User: Which surface of the target does this antibody Fv cover? The target is an EAL domain-containing protein from Pseudomonas aeruginosa.

Target: MSAFRPDGWTTPELAQAVERGQLELHYQPVVDLRSGGIVGAEALLRWRHPTLGLLPPGQFLPVVESSGLMPEIGAWVLGEACRQMRDWRMLAWRPFRLAVNVSASQVGPDFDGWVKGVLADAELPAEYLEIELTESVAFGDPAIFPALDALRQIGVRFAADDFGTGYSCLQHLKCCPISTLKIDQSFVAGLANDRRDQTIVQGSFAGGGGILR

Starting heavy and light chains: VH: DVQLQESGPSLVKPSQTLSLTCSVTGDSIKNLILSWIRKFPGNRLEYMGYVDFFGIPTYNPSLKSRISITRDTSKNQYYLDLNSVTTEDTATYYCANQPKGYWGQGTLVTVSA VL: DIVLTQSPATLSVTPGNSVSLSCRASQSVEDWLHWYQQKSHESPRLLIKAASELVSGIPSRFSGSGSGTDFTLSINSVETEDFGMYFCQQSDGGHFTFGGGTKLEIK

Here is the predicted structure of the unmutated complex.
């Protein structure tokens, strides 16, 4: 616990962040490398601490998971992201998706019902939402596939995040309703120094319709 | 509701830069797609480009080397700069908030020596 | 570039009759196609968005249909205020394009 408080924030402060209005979302645009046009955005959680300023998720998300806070904070994140997409006054005048990260602790028996409820409360058509799952969540338990497929059928898209970091079972992609693979940031970061990395980035983009960072 | 108004010169000499301003009232531009569209003599419309919610522009490829679209959310304005104009750039220039269907009145810009 | 081909280029009609205007895309734009009216000395006016959604305040005699590559704007019982230019525009591609327009004029 103390390793997660480098400058004096505490777990009780984090537990109260939703109630105190201290959480906010920042949005990273996603562009199509061929056209240069924007095709979506990723919602990124931030904590605006009263004395420590704006904290990135890496500093507090591990405590959110270990302290059992993810159901409340994750629900707030999904709801706020969906409302922001709705409030972007025209659902973007072009094809556009808002990506939201969902942790393993949120993917359970009621997952499809929960997501449907959030979309309904935000009045957001399902095709504007993309849910990002880690590779291990997306491919680790086939029991979640019916819930993912139910959401896909109403228009929700799913992306497997951190693809290529160690869990690679392309043979299972046939039965998984994942439509987008995201390439790890460290893999892309080598692109400027190696022409083989540039080829891999091109191939992954062309083959999957994925989001390239 | 939302009102858009173009301002800028009506006459520009060849090789100069055409600079236009769109002033927006009734809403904040930071949540809007902000477009520039022009109409040539002969009633042909051309979509020049737009700036998105993040301030990132997308341009018509035929203009890409000459065009710049920017915004200033503190002034609730956005801008068109078109470099190296020729007489073929003579047109009525519109700023537009496409999804709400709002257009400025248009401003005729003539490019001539 | 996604090319939008509008036909006919000119359509002459007697008020009271119904007409259909065509827009064909060079590749699928799904339903990301919009229709505009522009009268002389006026700014364009959005009529139909997303192929078939009538914009608030536009008379119900206007309707849109189609998806993919073939789209139609229909006007039931044309009124004298409907004469002018009609344009389709797509917002599916990397950049947006307009069709060449159809002039609707009195017969």
């Amino acid at each position: 616990m103390s390793a997660f408080r480098p400058d004096g924030w505490t777990t009780p402060e984090l537990a109260q962040a939703v109630e105190r209005g201290q959480l906010e979302l920042h949005y990273q645009p996603v562009v199509d490398l061929r056209s240069g046009g924007i095709v979506g955005a990723e919602a990124l959680l931030r904590w605006r601490h009263p004395t420590l300023g704006l904290l990135p998720p890496g500093q507090f998300l591990p405590v959110v998971e270990s302290s059992g806070l993810m159901p409340e904070i994750g629900a707030w994140v999904l709801g706020e992201a969906c409302r922001q997409m709705r409030d972007w006054r025209m659902l973007a005048w072009r094809p556009f998706r808002l990506a939201v990260n969902v942790s393993a602790s949120q993917v359970g028996p009621d997952f499809d019902g929960w997501v449907k409820g959030v979309l309904a409360d935000a009045e957001l058509p399902a095709e504007y939402l993309e849910i990002e799952l880690t590779e291990s969540v997306a491919f680790g338990d086939p029991a979640i596939f019916p819930a993912l497929d139910a959401l896909r059928q109403i228009g929700v898209r799913f992306a497997a995040d951190d693809f290529g970091t160690g869990y690679s079972c392309l043979q299972h992609l046939k039965c998984c309703p994942i439509s987008t693979l995201k390439i790890d940031q460290s893999f892309v970061a080598g692109l400027a120094n190696d022409r083989r990395d540039q080829t891999i980035v091109q191939g992954s983009f062309a083959g999957g319709g994925g989001i390239l960072r | 509701d939302v009102q858009l108004q173009e301002s800028g010169p009506s006459l520009v000499k060849p090789s100069q830069t055409l600079s236009l301003t769109c002033s927006v009232t009734g809403d904040s531009i930071k949540n809007l797609i902000l477009s520039w569209i022009r109409k040539f003599p002969g009633n042909r419309l051309e979509y020049m480009g737009y700036v998105d919610f993040f301030g990132i522009p997308t341009y018509n490829p035929s203009l890409k080397s000459r065009i710049s679209i920017t915004r200033d959310t503190s002034k609730n304005q956005y801008y068109l700069d078109l470099n190296s104009v020729t007489t073929e750039d003579t047109a009525t220039y519109y700023c537009a908030n496409q999804p709400k269907g709002y257009w400025g009145q248009g401003t005729l810009v003539t490019v001539s020596a | 570039d996604i090319v939008l081909t509008q036909s006919p280029a000119t359509l002459s009609v007697t008020p009271g009759n119904s007409v259909s205007l065509s827009c064909r895309a060079s590749q699928s734009v799904e339903d990301w196609l919009h229709w505009y009216q522009q009268k002389s000395h006026e700014s364009p006016r959005l009529l139909i968005k997303a192929a078939s959604e009538l914009v608030s305040g536009i008379p119900s005699r206007f309707s849109g249909s189609g998806s993919g590559t073939d789209f139609t704007l229909s006007i039931n019982s044309v009124e004298t205020e409907d004469f002018g230019m009609y344009f389709c525009q797509q917002s599916d591609g990397g950049h947006f394009t307009f069709g060449g327009g159809t002039k609707l004029e009195i017969k």

Reply: Mainly the loop from W88 to P95, plus a hydrophobic patch around P29, I38 and A41. Numbering is sequential along each chain, and binder residues are marked heavy or light. Every structure and outcome here is computed, with nothing measured.

User: Categorise heavy D52A: affinity-enhancing, affinity-reducing or affinity-neutral.

Reply: Affinity-reducing, by prediction. The aspartate, in CDR-H2, rests against target I38. With alanine the model cannot place the binder reliably, which that lone contact hardly explains.

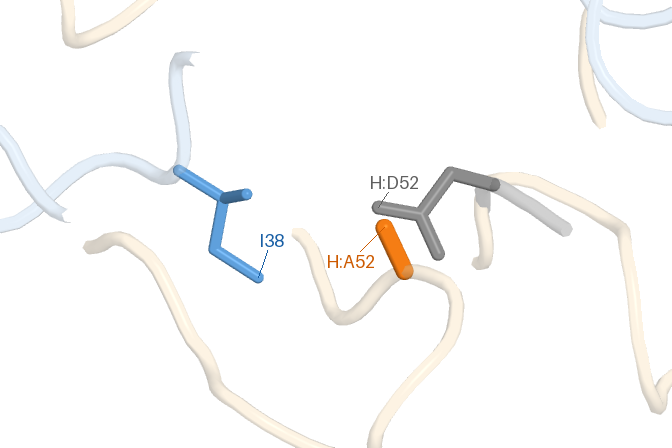
Heavy D52A beside target I38, with the old side chain gray, the new one orange and target residues blue. Only one of the repeated predictions is pictured each time, with dashes for its possible hydrogen bonds; the text goes by what most predictions agree on, which may be fewer bonds.

User: Is heavy D52N deleterious to binding?

Reply: Yes, it is predicted to be. Asparagine keeps the shape but lacks the charge, and only grazes I38. That suggests the carboxylate itself matters.

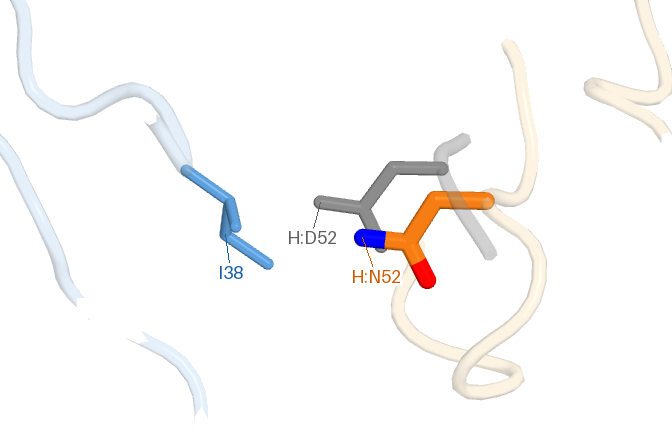
Heavy D52N beside target I38.

User: Is heavy F53V with light G93P a downgrade from the running best?

Reply: No, a large predicted upgrade, and both substitutions carry forward. Valine keeps the phenylalanine's contacts with target W88 and M90. In CDR-L3, glycine's backbone hydrogen bond to R94 gives way to one from proline to S35, plus packing against G37, V39 and P95. Heavy I56 gains I38, while heavy Y50 loses its bond to R94. Proline may stiffen the loop and widen its footprint, but neither substitution can take the credit alone.

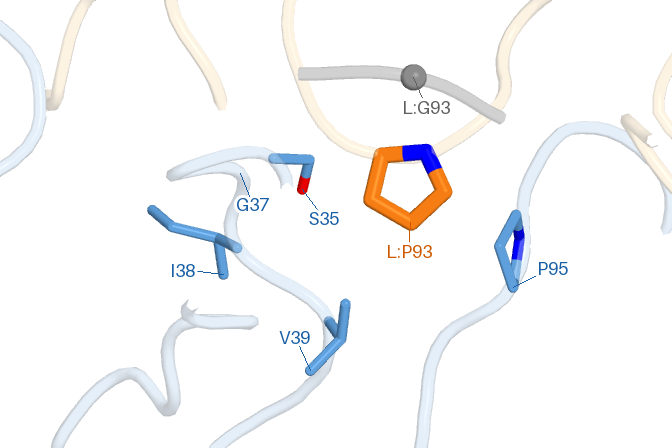
Light G93P with target S35, G37, I38, V39 and P95, the old binder laid onto the new pose.

User: Does binding get worse or better with heavy P99Y?

Reply: Much worse, the model predicts. This CDR-H3 proline nestles against target R89, M90 and W93, whereas tyrosine reaches only A92. A compact ring probably fits this stretch of loop better.

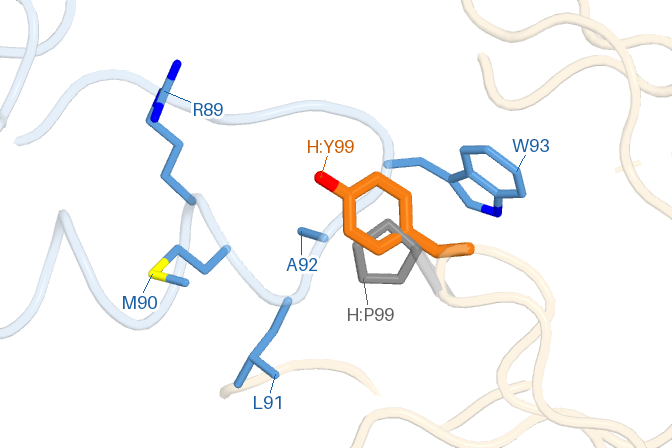
Heavy P99Y with target R89 to W93, the old binder laid onto the new pose.

User: What happens to binding with heavy D52W?

Reply: Predicted binding deteriorates sharply. In the running best, aspartate just brushes I38 and R94. Tryptophan reaches target F96, but heavy V53 loses M90 and light P93 loses its bond to S35. The bulk seems to disturb other contacts, and the charge near R94 is gone.

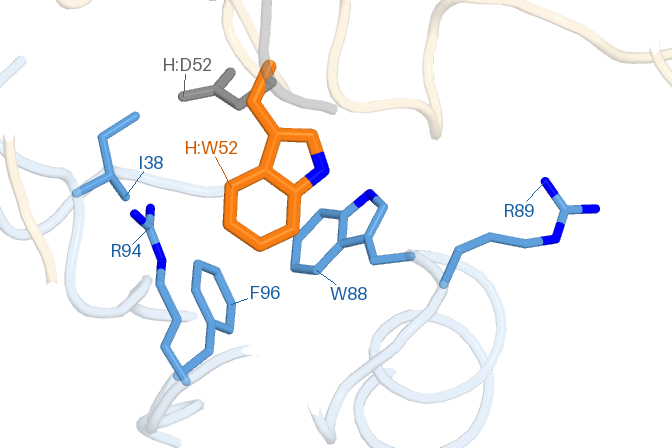
Heavy D52W among target I38, W88, R89, R94 and F96.

User: How would you categorise heavy D52S with light Q89N?

Reply: Strongly affinity-reducing in the model, with no dependable pose. Serine removes the charge near R94, and asparagine shortens a glutamine that skims target W93. The result fits the earlier losses at heavy 52, though either substitution could contribute.

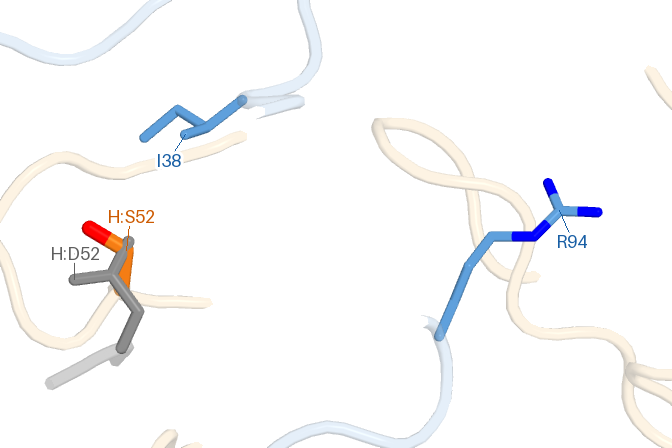
Heavy D52S near target I38 and R94.

User: Is light S91R with light F96M deleterious?

Reply: Yes, severely so by prediction. Serine hydrogen-bonds to the backbone of target W93, while arginine only packs against that residue. Methionine also packs there, more closely than phenylalanine does, but the binder shifts, and heavy Q98 loses W93. The missing bond and a bulky cation near R94 are plausible causes, though the two effects cannot be separated.

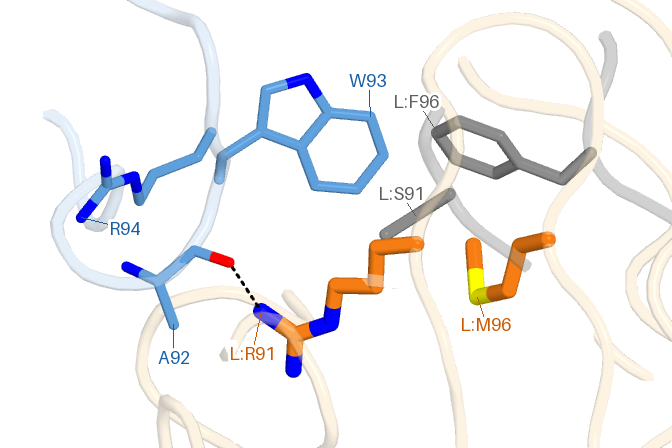
Light S91R and F96M with target A92, W93 and R94.

User: Should heavy I33F with light W32Y count as a downgrade?

Reply: Yes, a large predicted downgrade. Isoleucine packs against R94, but phenylalanine merely brushes L91 and W93. The light tryptophan spans target A92 to P95, while the smaller tyrosine keeps only R94 and P95. Light H34 also loses its bond to the W93 backbone. Together they appear to loosen the hold on this loop.

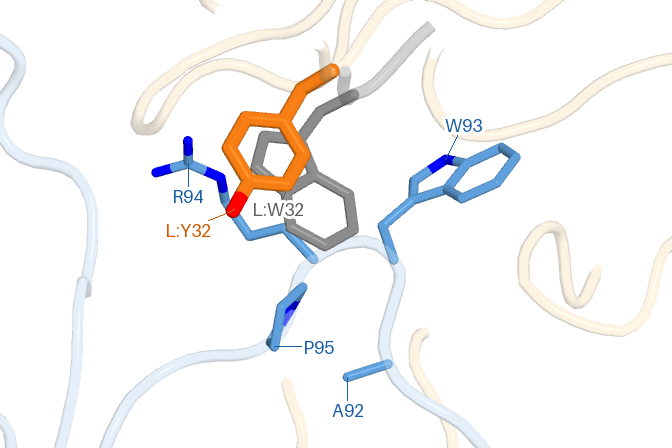
Light W32Y with target A92, W93, R94 and P95.

User: Is binding worse or better with heavy F54H?

Reply: Far worse in the prediction, which finds no convincing pose. Phenylalanine sits among target P29, I38, A41, W88 and F96. Histidine is probably too polar for that greasy pocket.

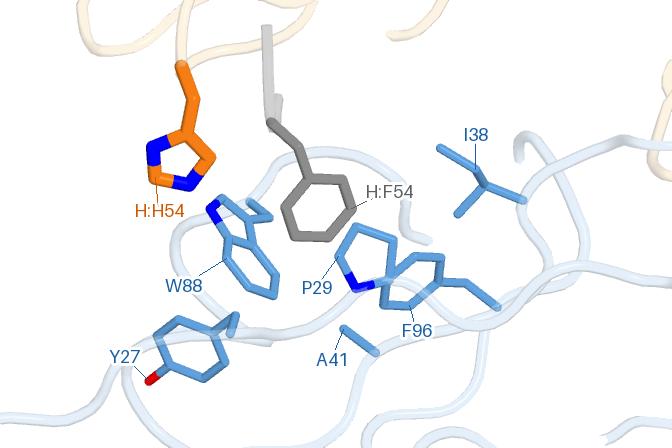
Heavy F54H with target Y27, P29, I38, A41, W88 and F96, the variant laid onto the earlier design's pose.

User: What happens with heavy F54W?

Reply: Binding is expected to deteriorate. Tryptophan keeps those pocket contacts and adds M90, but heavy P99 loses M90. With the histidine round, this suggests a pocket suited to a nonpolar ring of phenylalanine's size.

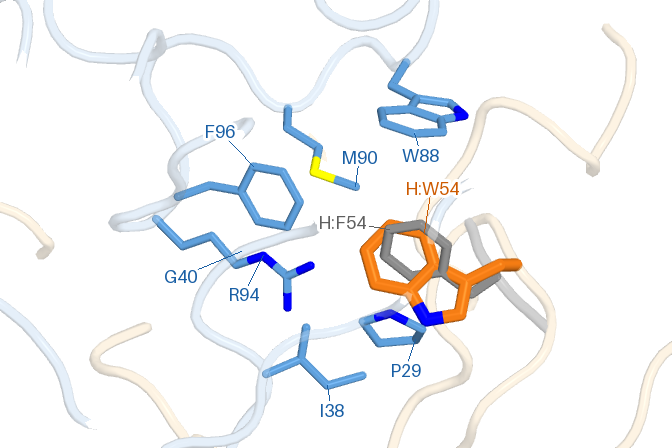
Heavy F54W with target P29, I38, G40, W88, M90, R94 and F96.

User: Categorise heavy Q98E with light P93E.

Reply: Strongly affinity-reducing, as modelled. Heavy E98 still lies against W93, as glutamine does, but light E93 keeps none of proline's hold on S35, G37, V39 and P95. Heavy P99 also slips off R89 and M90. Losing the proline's packing may be responsible, although the charge beside W93 could also hurt.

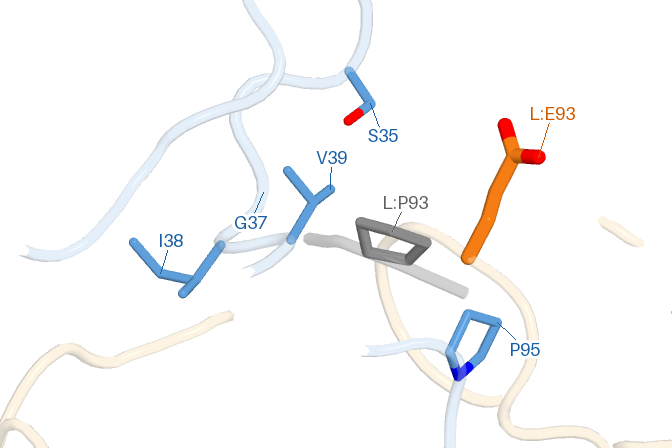
Light P93E with target S35, G37, I38, V39 and P95.

User: Is heavy T58Y with light G94D deleterious?

Reply: Yes, heavily, according to the model, which leaves the pose uncertain. Threonine has no lasting target contact, and glycine just grazes S35 and G37. Aspartate might crowd that spot or strain CDR-L3, but the contacts do not settle the cause.

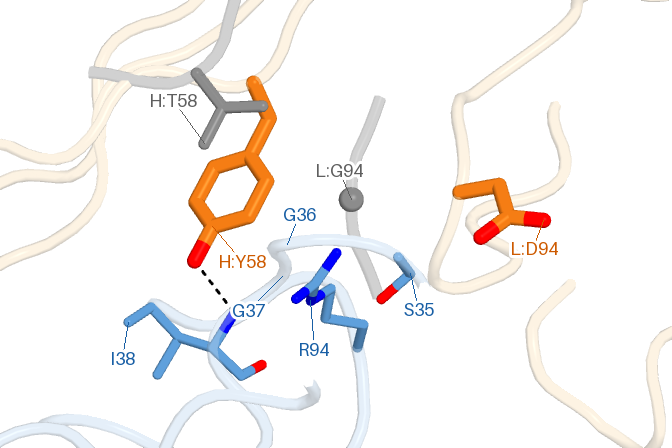
Heavy T58Y and light G94D near target S35, G36, G37, I38 and R94.

User: Is heavy V53E with light H34F a downgrade?

Reply: Yes, a steep predicted one, without a trustworthy pose. Glutamate brings charge to where valine meets W88 and M90, and phenylalanine cannot make histidine's hydrogen bond to the W93 backbone. Either mismatch could be enough.

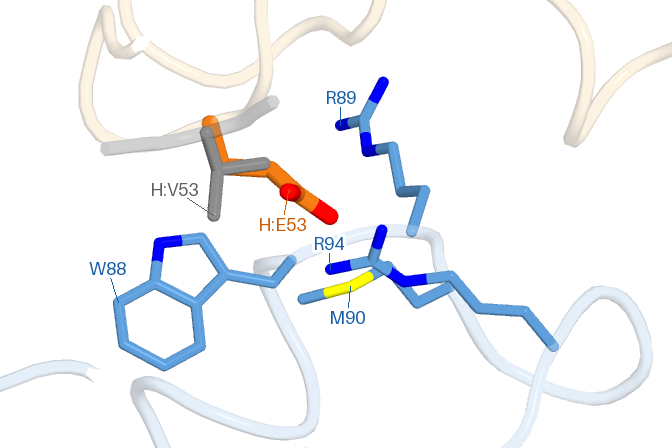
Heavy V53E with target W88, R89, M90 and R94, the variant laid onto the earlier design's pose.

User: Does binding get worse or better with light F96Y?

Reply: Better, the model predicts, and this becomes the running best. Phenylalanine only skims target W93 and R94, whereas tyrosine packs against W93 and hydrogen-bonds to it. Light Q89 also closes onto W93, though light P93 gives up its bond to S35. The added hydroxyl probably helps anchor the tryptophan while keeping an aromatic ring beside it.

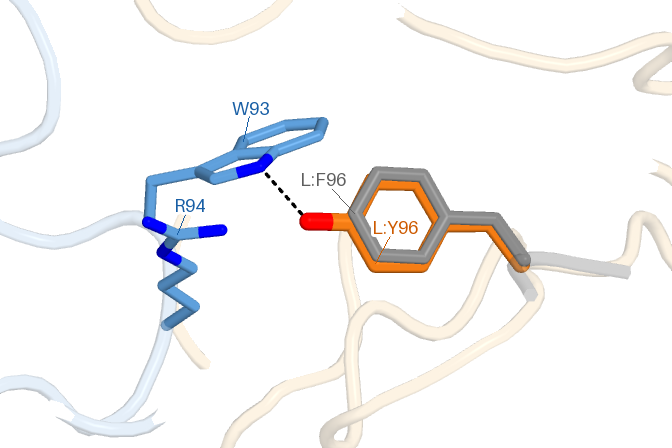
Light F96Y with target W93 and R94.

User: What happens with heavy L32Q?

Reply: Modelled binding falls steeply. This CDR-H1 leucine lies against R89, but glutamine only brushes L91, and the binder shifts. Heavy D27 loses its salt bridge to R89, and heavy N31 its backbone bond to the same arginine. Leucine's nonpolar packing may hold that network in register.

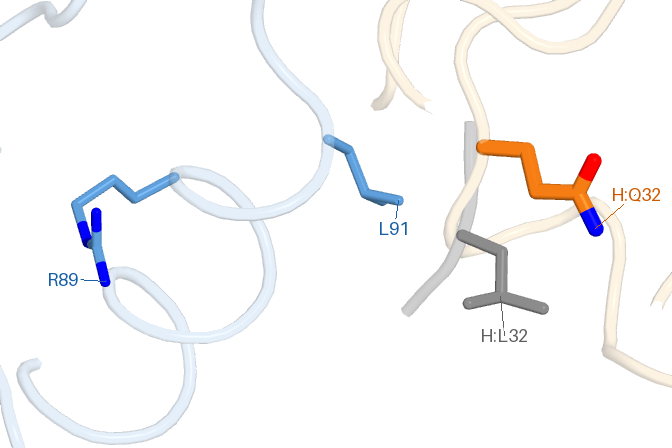
Heavy L32Q with target R89 and L91.

User: How would you categorise light S91D?

Reply: Strongly affinity-reducing, by prediction. Aspartate gains a salt bridge to R94 and still touches W93, but loses serine's bond to the W93 backbone. The pose moves, breaking the links from heavy D27 and N31 to R89. As the arginine variant also hints, this position seems to need a small, neutral hydrogen-bonding side chain.

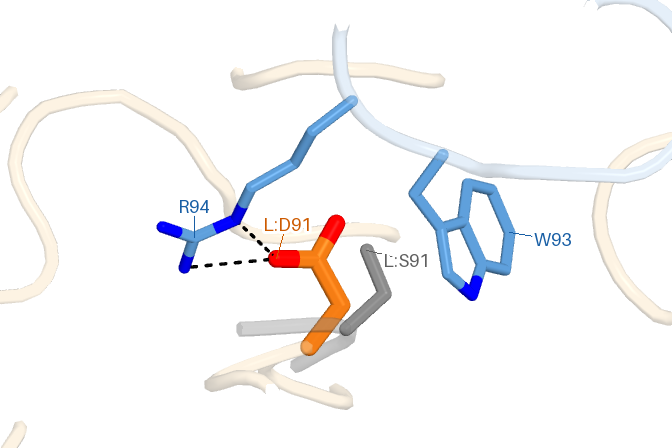
Light S91D with target W93 and R94.

User: Is light K49G deleterious?

Reply: Yes, it is expected to be. This framework lysine hydrogen-bonds to the backbone of target L91 and packs against A92. Glycine makes only faint contact with W93, and the binder shifts, so the long side chain likely braces the edge of the loop.

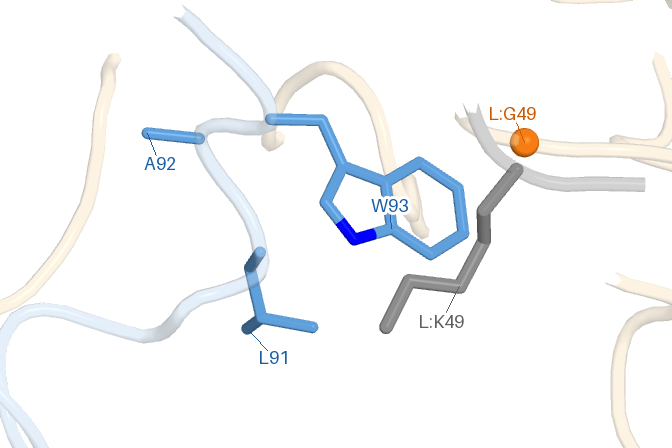
Light K49G with target L91, A92 and W93.

User: Which design is best overall, and what does this target want from a binder?

Reply: The best carries heavy F53V, light G93P and light F96Y. It is predicted to bind far better than the start, with a confidently modelled interface.

Its sequences: VH: DVQLQESGPSLVKPSQTLSLTCSVTGDSIKNLILSWIRKFPGNRLEYMGYVDVFGIPTYNPSLKSRISITRDTSKNQYYLDLNSVTTEDTATYYCANQPKGYWGQGTLVTVSA VL: DIVLTQSPATLSVTPGNSVSLSCRASQSVEDWLHWYQQKSHESPRLLIKAASELVSGIPSRFSGSGSGTDFTLSINSVETEDFGMYFCQQSDPGHYTFGGGTKLEIK

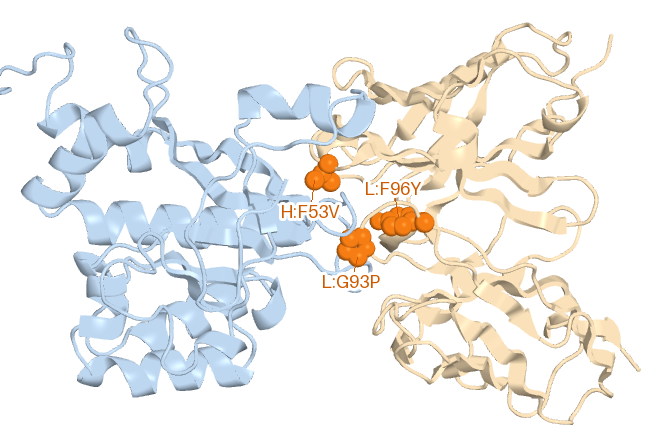
The final complex, target pale blue and binder pale orange, with heavy V53, light P93 and light Y96 as orange spheres.

The predictions favor enclosing target W93 with both packing and hydrogen bonds. Light S91, H34 and Y96 supply the bonds, while light W32 and heavy Q98 and P99 pack around it. Light K49 holds the neighboring backbone, and light P93 lies against V39 and P95.

They also favor phenylalanine at heavy 54 in the hydrophobic pocket, beside a nonpolar residue at heavy 53. Each of the target's two loop arginines takes an acid: heavy D52 forms a salt bridge with R94 in the final design, and heavy D27 with R89, supported by heavy L32 and N31.

The predictions argue against extra bulk at heavy 52, 54 or 99, polar replacements at heavy 32 or 54, removing the charge at heavy 52, and trading a hydrogen bond to the target's backbone for a new salt bridge at light 91.